# A nanobody against a Halovibrio DUF2007 domain-containing protein

The starting design was a 119-residue nanobody, set mainly against the strands of a DUF2007 domain-containing protein from Halovibrio. All structures and binding outcomes here were computed rather than measured.

Target sequence: MTQVVSATYNSTMQAVNAYDELISMDFPREKVFFDKDANVVKVIVPDPGQREAQEMLNRHEPVDVQITPYEE

Starting nanobody: QVKLEESGGGLVQAGRSLRLSCAASEHISSLYGMGWFRQAPGKERESVAVIRSSDGSTSYADSVKGRFTISRDNAKKTLYLQMNSLKPEDTAVYYCAAYFKDPSSKTSWGQGTQVTVSS

Predicted complex (target, then binder):
């Protein structure tokens, strides 16, 4: 089962820092999405990985974080 | 594709209230949420409020918490932002946003509506 974890940040700096952390922690680039103009970072993870992704995104004080099912 | 149209902005004295509206076209099932962001001249845009599609729960930026309320009317496909106790620091262009479940889809937003708060 695969999920999308989506985080919305107040500032672009927070979003960039969250994106950079995910990449530095070896999340595959093809699973990480950054909509810079909207300060949104999304990551596709399997169920076991969703807690780790949430922790990383939450470290940067998002306004909102949501988890939704990913369908290929 | 969601088309968004903001309205309700204007000039208002500090301490007063405004209500912004955002009309959405269709196909809200593809969204995980809607929200508002704002951008003042010379400043970065900032997310103000988000309402979740799944359960209607809300999240707010600290700068507006307790003063602003996001809501939506699903029957009218309309998102609202009630802005109370307005401050000059709230002066900005306010944009309605639609957040897509598809991770590769970029956020949609409208043309914006100007809010100017005079002291």

Numbering runs sequentially along each chain, not by an antibody scheme. The binder's CDR3 lay across target Val4, Phe33, Asp35 and Lys42, with several backbone hydrogen bonds. CDR2 met target Val63 through Gln66, CDR1 touched Ser6 and Gln66, and the framework reached Asn10, Asp37 and Ala38. Below, replaced residues are always the binder's, and the residues they touch are the target's.

## CDR3 and neighbouring CDR1

The first variant combined p.Pro103Val and p.Thr107Met. Pro103 had nestled against Val4, Phe33, Lys42, Ile44 and Tyr70, while Thr107 hydrogen-bonded to Asp35 and touched Ala38. Once these replacements were made, the predicted interaction was severely undermined. No reliable pose emerged, perhaps because the loop lost both a rigid ring and a hydrogen-bonding hydroxyl.

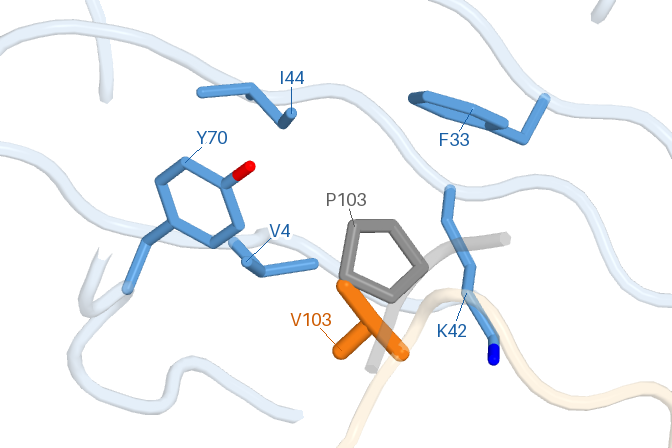
The p.Pro103Val site, overlaid on the earlier pose near target Phe33 and Ile44, with the old side chain gray, the new one orange and target residues blue. Each close-up shows one of several predicted models, with close polar atoms joined by dashes; the text counts only contacts that most of the models share.

Next, p.Pro103Asn and p.Thr107Val altered the same ring and Asp35 partner. Predicted binding was much weaker, with no dependable placement. Asparagine probably suited the largely nonpolar patch poorly, and valine copies threonine's shape without its hydroxyl.

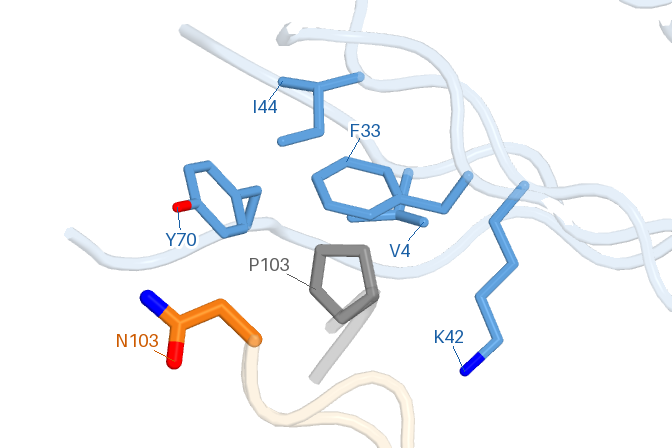
The p.Pro103Asn site, overlaid on the earlier pose beside target Val4, Phe33 and Ile44.

With p.Tyr99Phe and p.Lys101Pro, the residues replaced were a tyrosine resting on Thr8 and Val40 and a lysine grazing Val4. The prediction was for greatly reduced binding, and the pose was uncertain. Proline was the likelier culprit, since it restricts the backbone between residues 100 and 102, both bonded to Lys42.

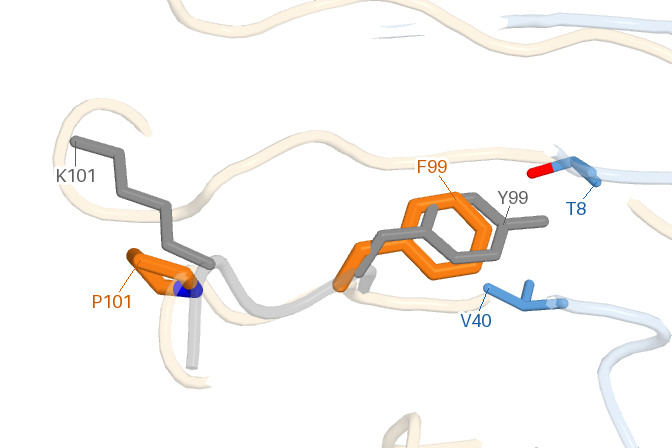
The p.Tyr99Phe and p.Lys101Pro replacements with target Thr8 and Val40.

The pair p.Tyr32Leu and p.Ser104Asn changed a ring lying against Ser6 and Gln66 and a serine touching Phe33. It left the modelled hold looser than the running best's. Asn104 still met Phe33, but Leu32 reached only Gln66, suggesting that leucine covered less of the strand surface. Binder Ser105 also lost its bond to Lys42, although binder Phe37 picked up Ala38.

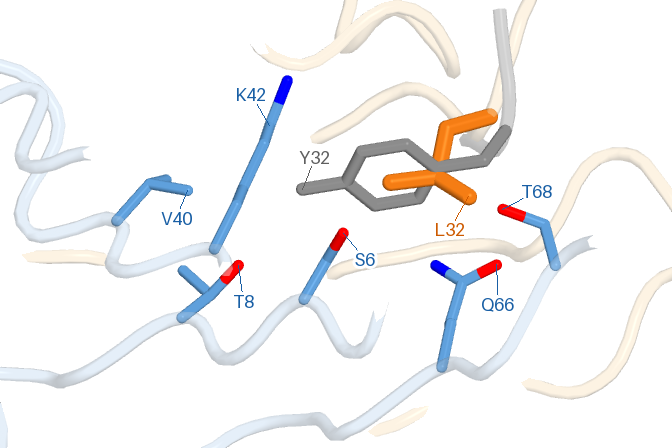
The p.Tyr32Leu site with target Ser6 and Gln66.

Then came p.Phe100Pro and p.Thr107Phe, at residues hydrogen-bonded to Lys42 and Asp35, respectively. This variant was expected to bind far less tightly than the running best. It had no credible pose. Proline could have distorted the backbone facing Lys42, and phenylalanine offered Asp35 no side-chain hydrogen bond.

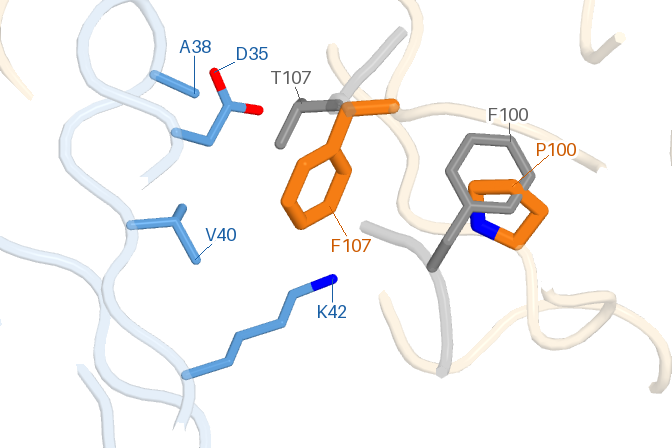
The p.Thr107Phe and p.Phe100Pro replacements, overlaid on the earlier pose near target Asp35 and Lys42.

Another variant paired p.Tyr32Pro with p.Lys101Val, revisiting the ring on Ser6 and Gln66 and the lysine near Val4. The binder bearing them engaged the target far less tightly in the model and could not be placed reliably. Losing the ring or reshaping either loop might explain this. The starting design remained the running best.

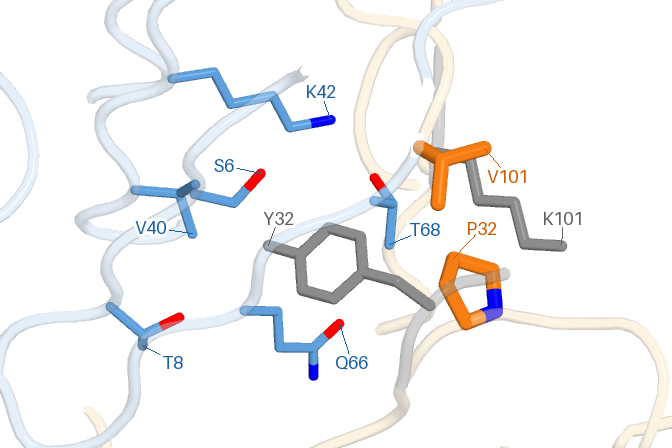
The p.Tyr32Pro and p.Lys101Val replacements with target Ser6, Lys42 and Gln66.

## CDR2 and the loops across the target's strands

The replacements p.Val50Ile and p.Tyr99Leu involved a valine against Asp64 and the tyrosine on Thr8 and Val40. Once they were made, the predicted interaction was strengthened, and both were carried forward in a new running best. Ile50 reached Thr8 as well as Asp64, whereas Leu99 only brushed Val40.

The framework contacts shifted too. Binder Phe37 gained Thr8 and Ala38, and binder Glu44 bonded to Thr12. Meanwhile, binder Arg45 and Ser47 lost bonds to the backbones of Asp37 and Asn10, and Ser104 left Phe33. Isoleucine's extra carbon may have improved the packing, but neither replacement could be credited alone.

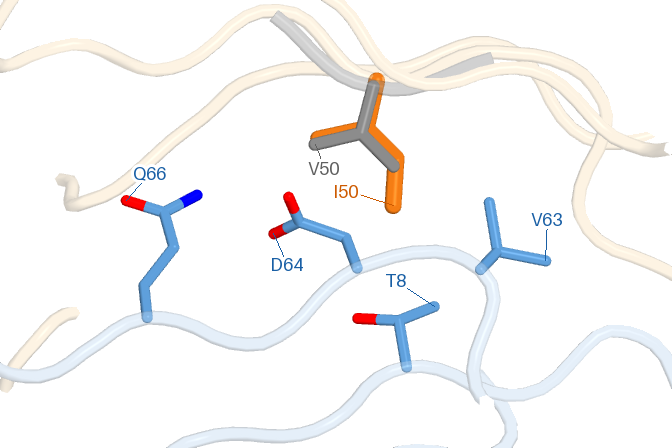
The p.Val50Ile site with target Thr8 and Asp64.

On that background, p.Ser59Asn and p.Pro103Leu replaced a serine hydrogen-bonded to Val63 and Asp64 and the proline in the Phe33 patch. Predicted binding was weaker. Asn59 kept a bond to Asp64 but not to the Val63 backbone. Leu103 gave up Val4 and Tyr70 for Lys31 and Val43, suggesting a different, poorer fit. New contacts from binder Ser105 to Lys42 and Lys106 to Asp35 apparently did not compensate.

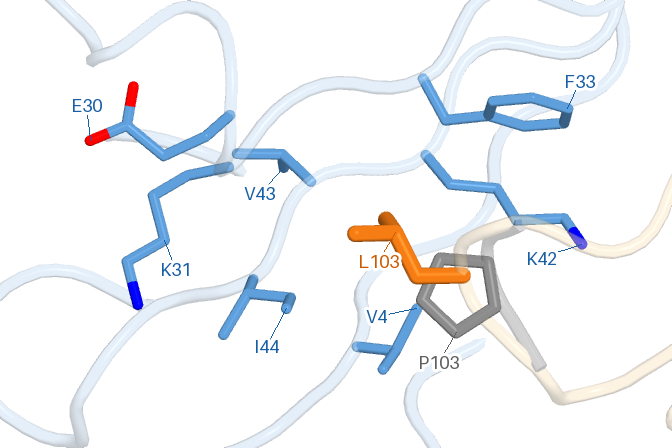
The p.Pro103Leu site with target Lys31, Phe33, Val43 and Ile44.

Next were p.Tyr32Thr and p.Phe100Ile. Tyr32 by now had a backbone bond to Gln66 besides its ring contacts, and Phe100 bonded to Lys42 through its backbone. Computed binding fell sharply. Ile100 kept its bond and binder Ser47 regained a backbone pairing with Asn10, but Thr32 merely skimmed Gln66 and Thr68. The missing ring seemed the best explanation, though Phe100's side chain might also have supported the loop.

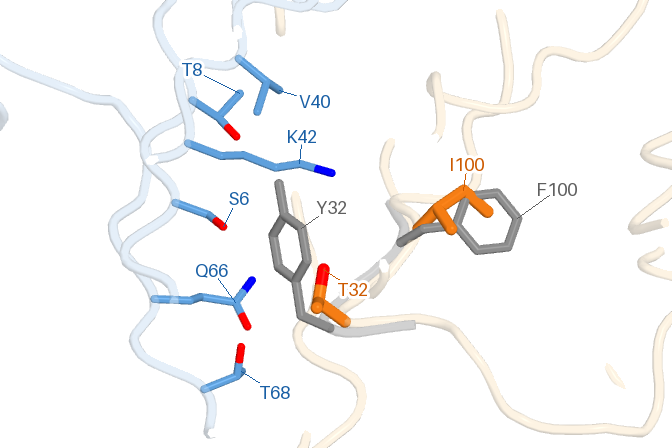
The p.Tyr32Thr and p.Phe100Ile replacements with target Lys42, Gln66 and Thr68.

The combination of p.Tyr32Trp and p.Arg52Ile changed that tyrosine and an arginine that formed a salt bridge with Asp64, bonded to the Val65 backbone and lay against Gln66. It left the predicted hold much looser, without a trustworthy pose. Isoleucine could not replace the charge pairing, and tryptophan may have been too bulky.

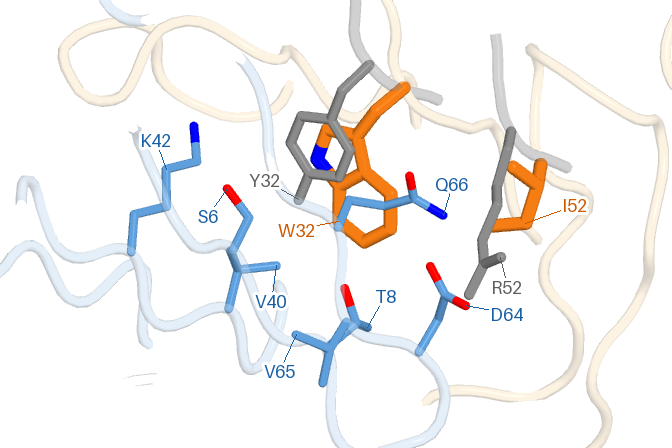
The p.Tyr32Trp and p.Arg52Ile replacements with target Ser6, Asp64 and Gln66.

In the following variant, p.Ile50Gly and p.Asp102Gln replaced the isoleucine on Thr8 and Asp64 and an aspartate whose backbone bonded to Lys42. It was expected to bind far less tightly than the running best. Gln102 kept that bond and binder Ser105 gained one to Lys42, but Gly50 made no consistent contact. Binder Ser59 lost Asp64, and Ser47 lost a bond to Tyr9. Removing the side chain at 50 plausibly unsettled this whole edge.

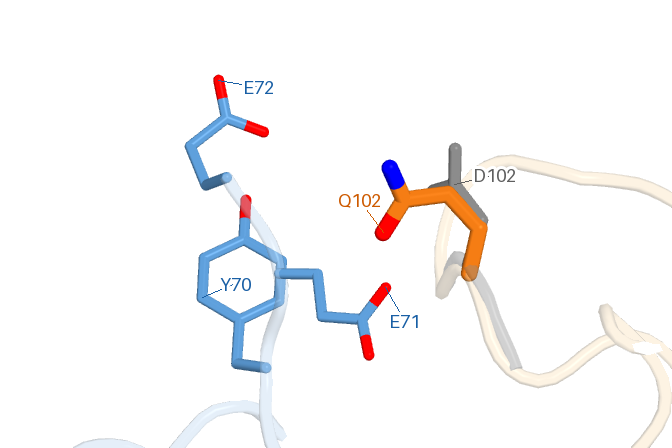
The p.Asp102Gln site with target Tyr70, Glu71 and Glu72.

Then p.Arg52Tyr was paired with p.Pro103Leu, changing the Asp64 salt-bridge partner and the proline against Phe33. This binder engaged the target far less tightly in the model, and its placement was unresolved. Leu103 had earlier been compatible with a defined pose, so the lost arginine probably added to the damage.

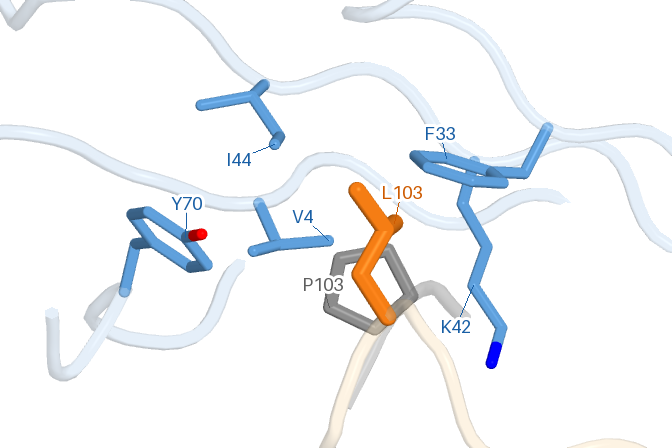
The p.Pro103Leu site with target Val4, Phe33, Ile44 and Tyr70.

## The Asp64 edge and the CDR3 contacts

The pair p.Ser59Leu and p.Leu99Phe replaced the serine bonded to Val63 and Asp64 and the leucine just brushing Val40. Once both were in place, the computed interaction was strengthened, and this became the running best. Phe99 packed against Thr8 and Val40, probably filling space that leucine left open. Its presence here also strengthened the suspicion against the earlier Pro101. Leu59 simply rested on Asp64, so serine's hydrogen bonds appeared dispensable.

Elsewhere, binder Arg45 recovered its bond to Asp37, Ser47 touched Val63, and Glu44 bonded to the Thr12 backbone while losing its packing there. Binder Tyr32 lost its bond to Gln66, and Phe37 left Ala38.

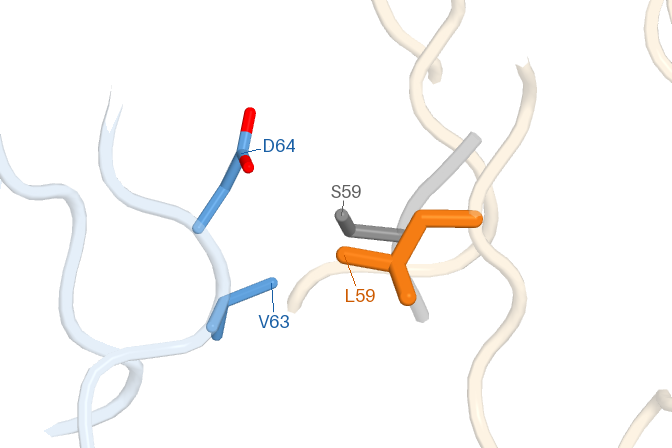
The p.Ser59Leu site with target Val63 and Asp64.

Next, p.Tyr32Val and p.Arg52Trp replaced the two residues lying against Gln66, which also met Ser6 and Asp64, respectively. Predicted binding was much weaker, and no convincing pose was found. Losing both the broad ring and the salt bridge was the likely cause.

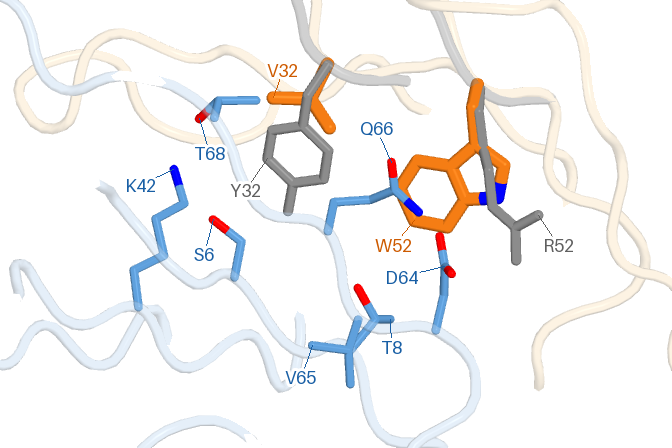
The p.Arg52Trp and p.Tyr32Val replacements, overlaid on the earlier pose near target Ser6, Asp64 and Gln66.

With p.Ile50Tyr and p.Phe100Arg, the old residues were an isoleucine now only grazing Val63 and Asp64 and the phenylalanine backbone-bonded to Lys42. The prediction was for greatly reduced binding, with an uncertain pose. Tyrosine may have crowded the interface, while arginine brought positive charge near Lys42.

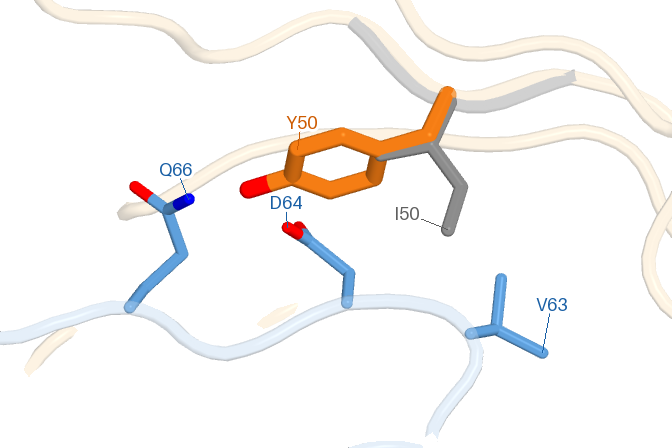
The p.Ile50Tyr site, overlaid on the earlier pose beside target Val63, Asp64 and Gln66.

The replacements p.Leu59Tyr and p.Pro103Arg changed the leucine on Asp64 and the proline in the Phe33 patch. They left the modelled hold far looser than the running best's, with no reliable placement. A long, charged side chain probably fitted that patch poorly, though the larger ring at 59 could have contributed.

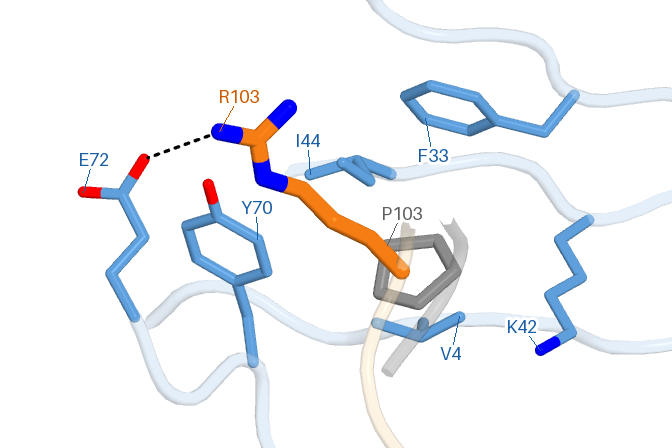
The p.Pro103Arg site with target Phe33, Lys42, Ile44 and Glu72.

## The whole interface

The best design overall carried p.Val50Ile, p.Ser59Leu and p.Tyr99Phe relative to the start. It was predicted to bind better than the starting design, with a confidently modelled interface.

Final nanobody: QVKLEESGGGLVQAGRSLRLSCAASEHISSLYGMGWFRQAPGKERESVAIIRSSDGSTLYADSVKGRFTISRDNAKKTLYLQMNSLKPEDTAVYYCAAFFKDPSSKTSWGQGTQVTVSS

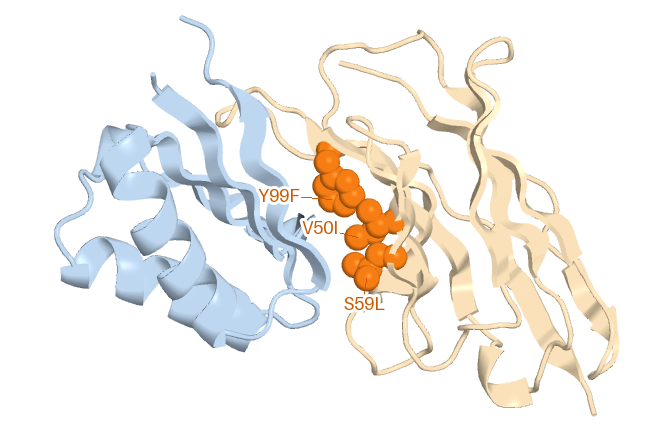
The final complex, with the target pale blue, the binder pale orange and the side chains that differ from the start as orange spheres.

Because replacements always came in pairs, the preferences at single positions remain inferences. The predictions favored a CDR3 that presented its backbone to target Lys42 at binder positions 100, 102 and 105, with a compact proline at 103 against the Phe33 patch and a threonine at 107 bonding to Asp35. They also favored binder Tyr32 across target Ser6 and Gln66, and the positive charge of binder Arg52 against Asp64. Binder framework residues 44, 45 and 47 added hydrogen bonds to target Thr12, Asp37 and Asn10.

The room for improvement lay in modest hydrophobic changes to the binder: isoleucine at 50 and leucine at 59 near target Asp64, and phenylalanine at 99 over Thr8 and Val40. The predictions argued against new prolines at 32, 100 or 101, glycine or a bulky ring at 50, arginine at 100 or 103, and giving up the binder's Tyr32, Arg52, Pro103 or Thr107.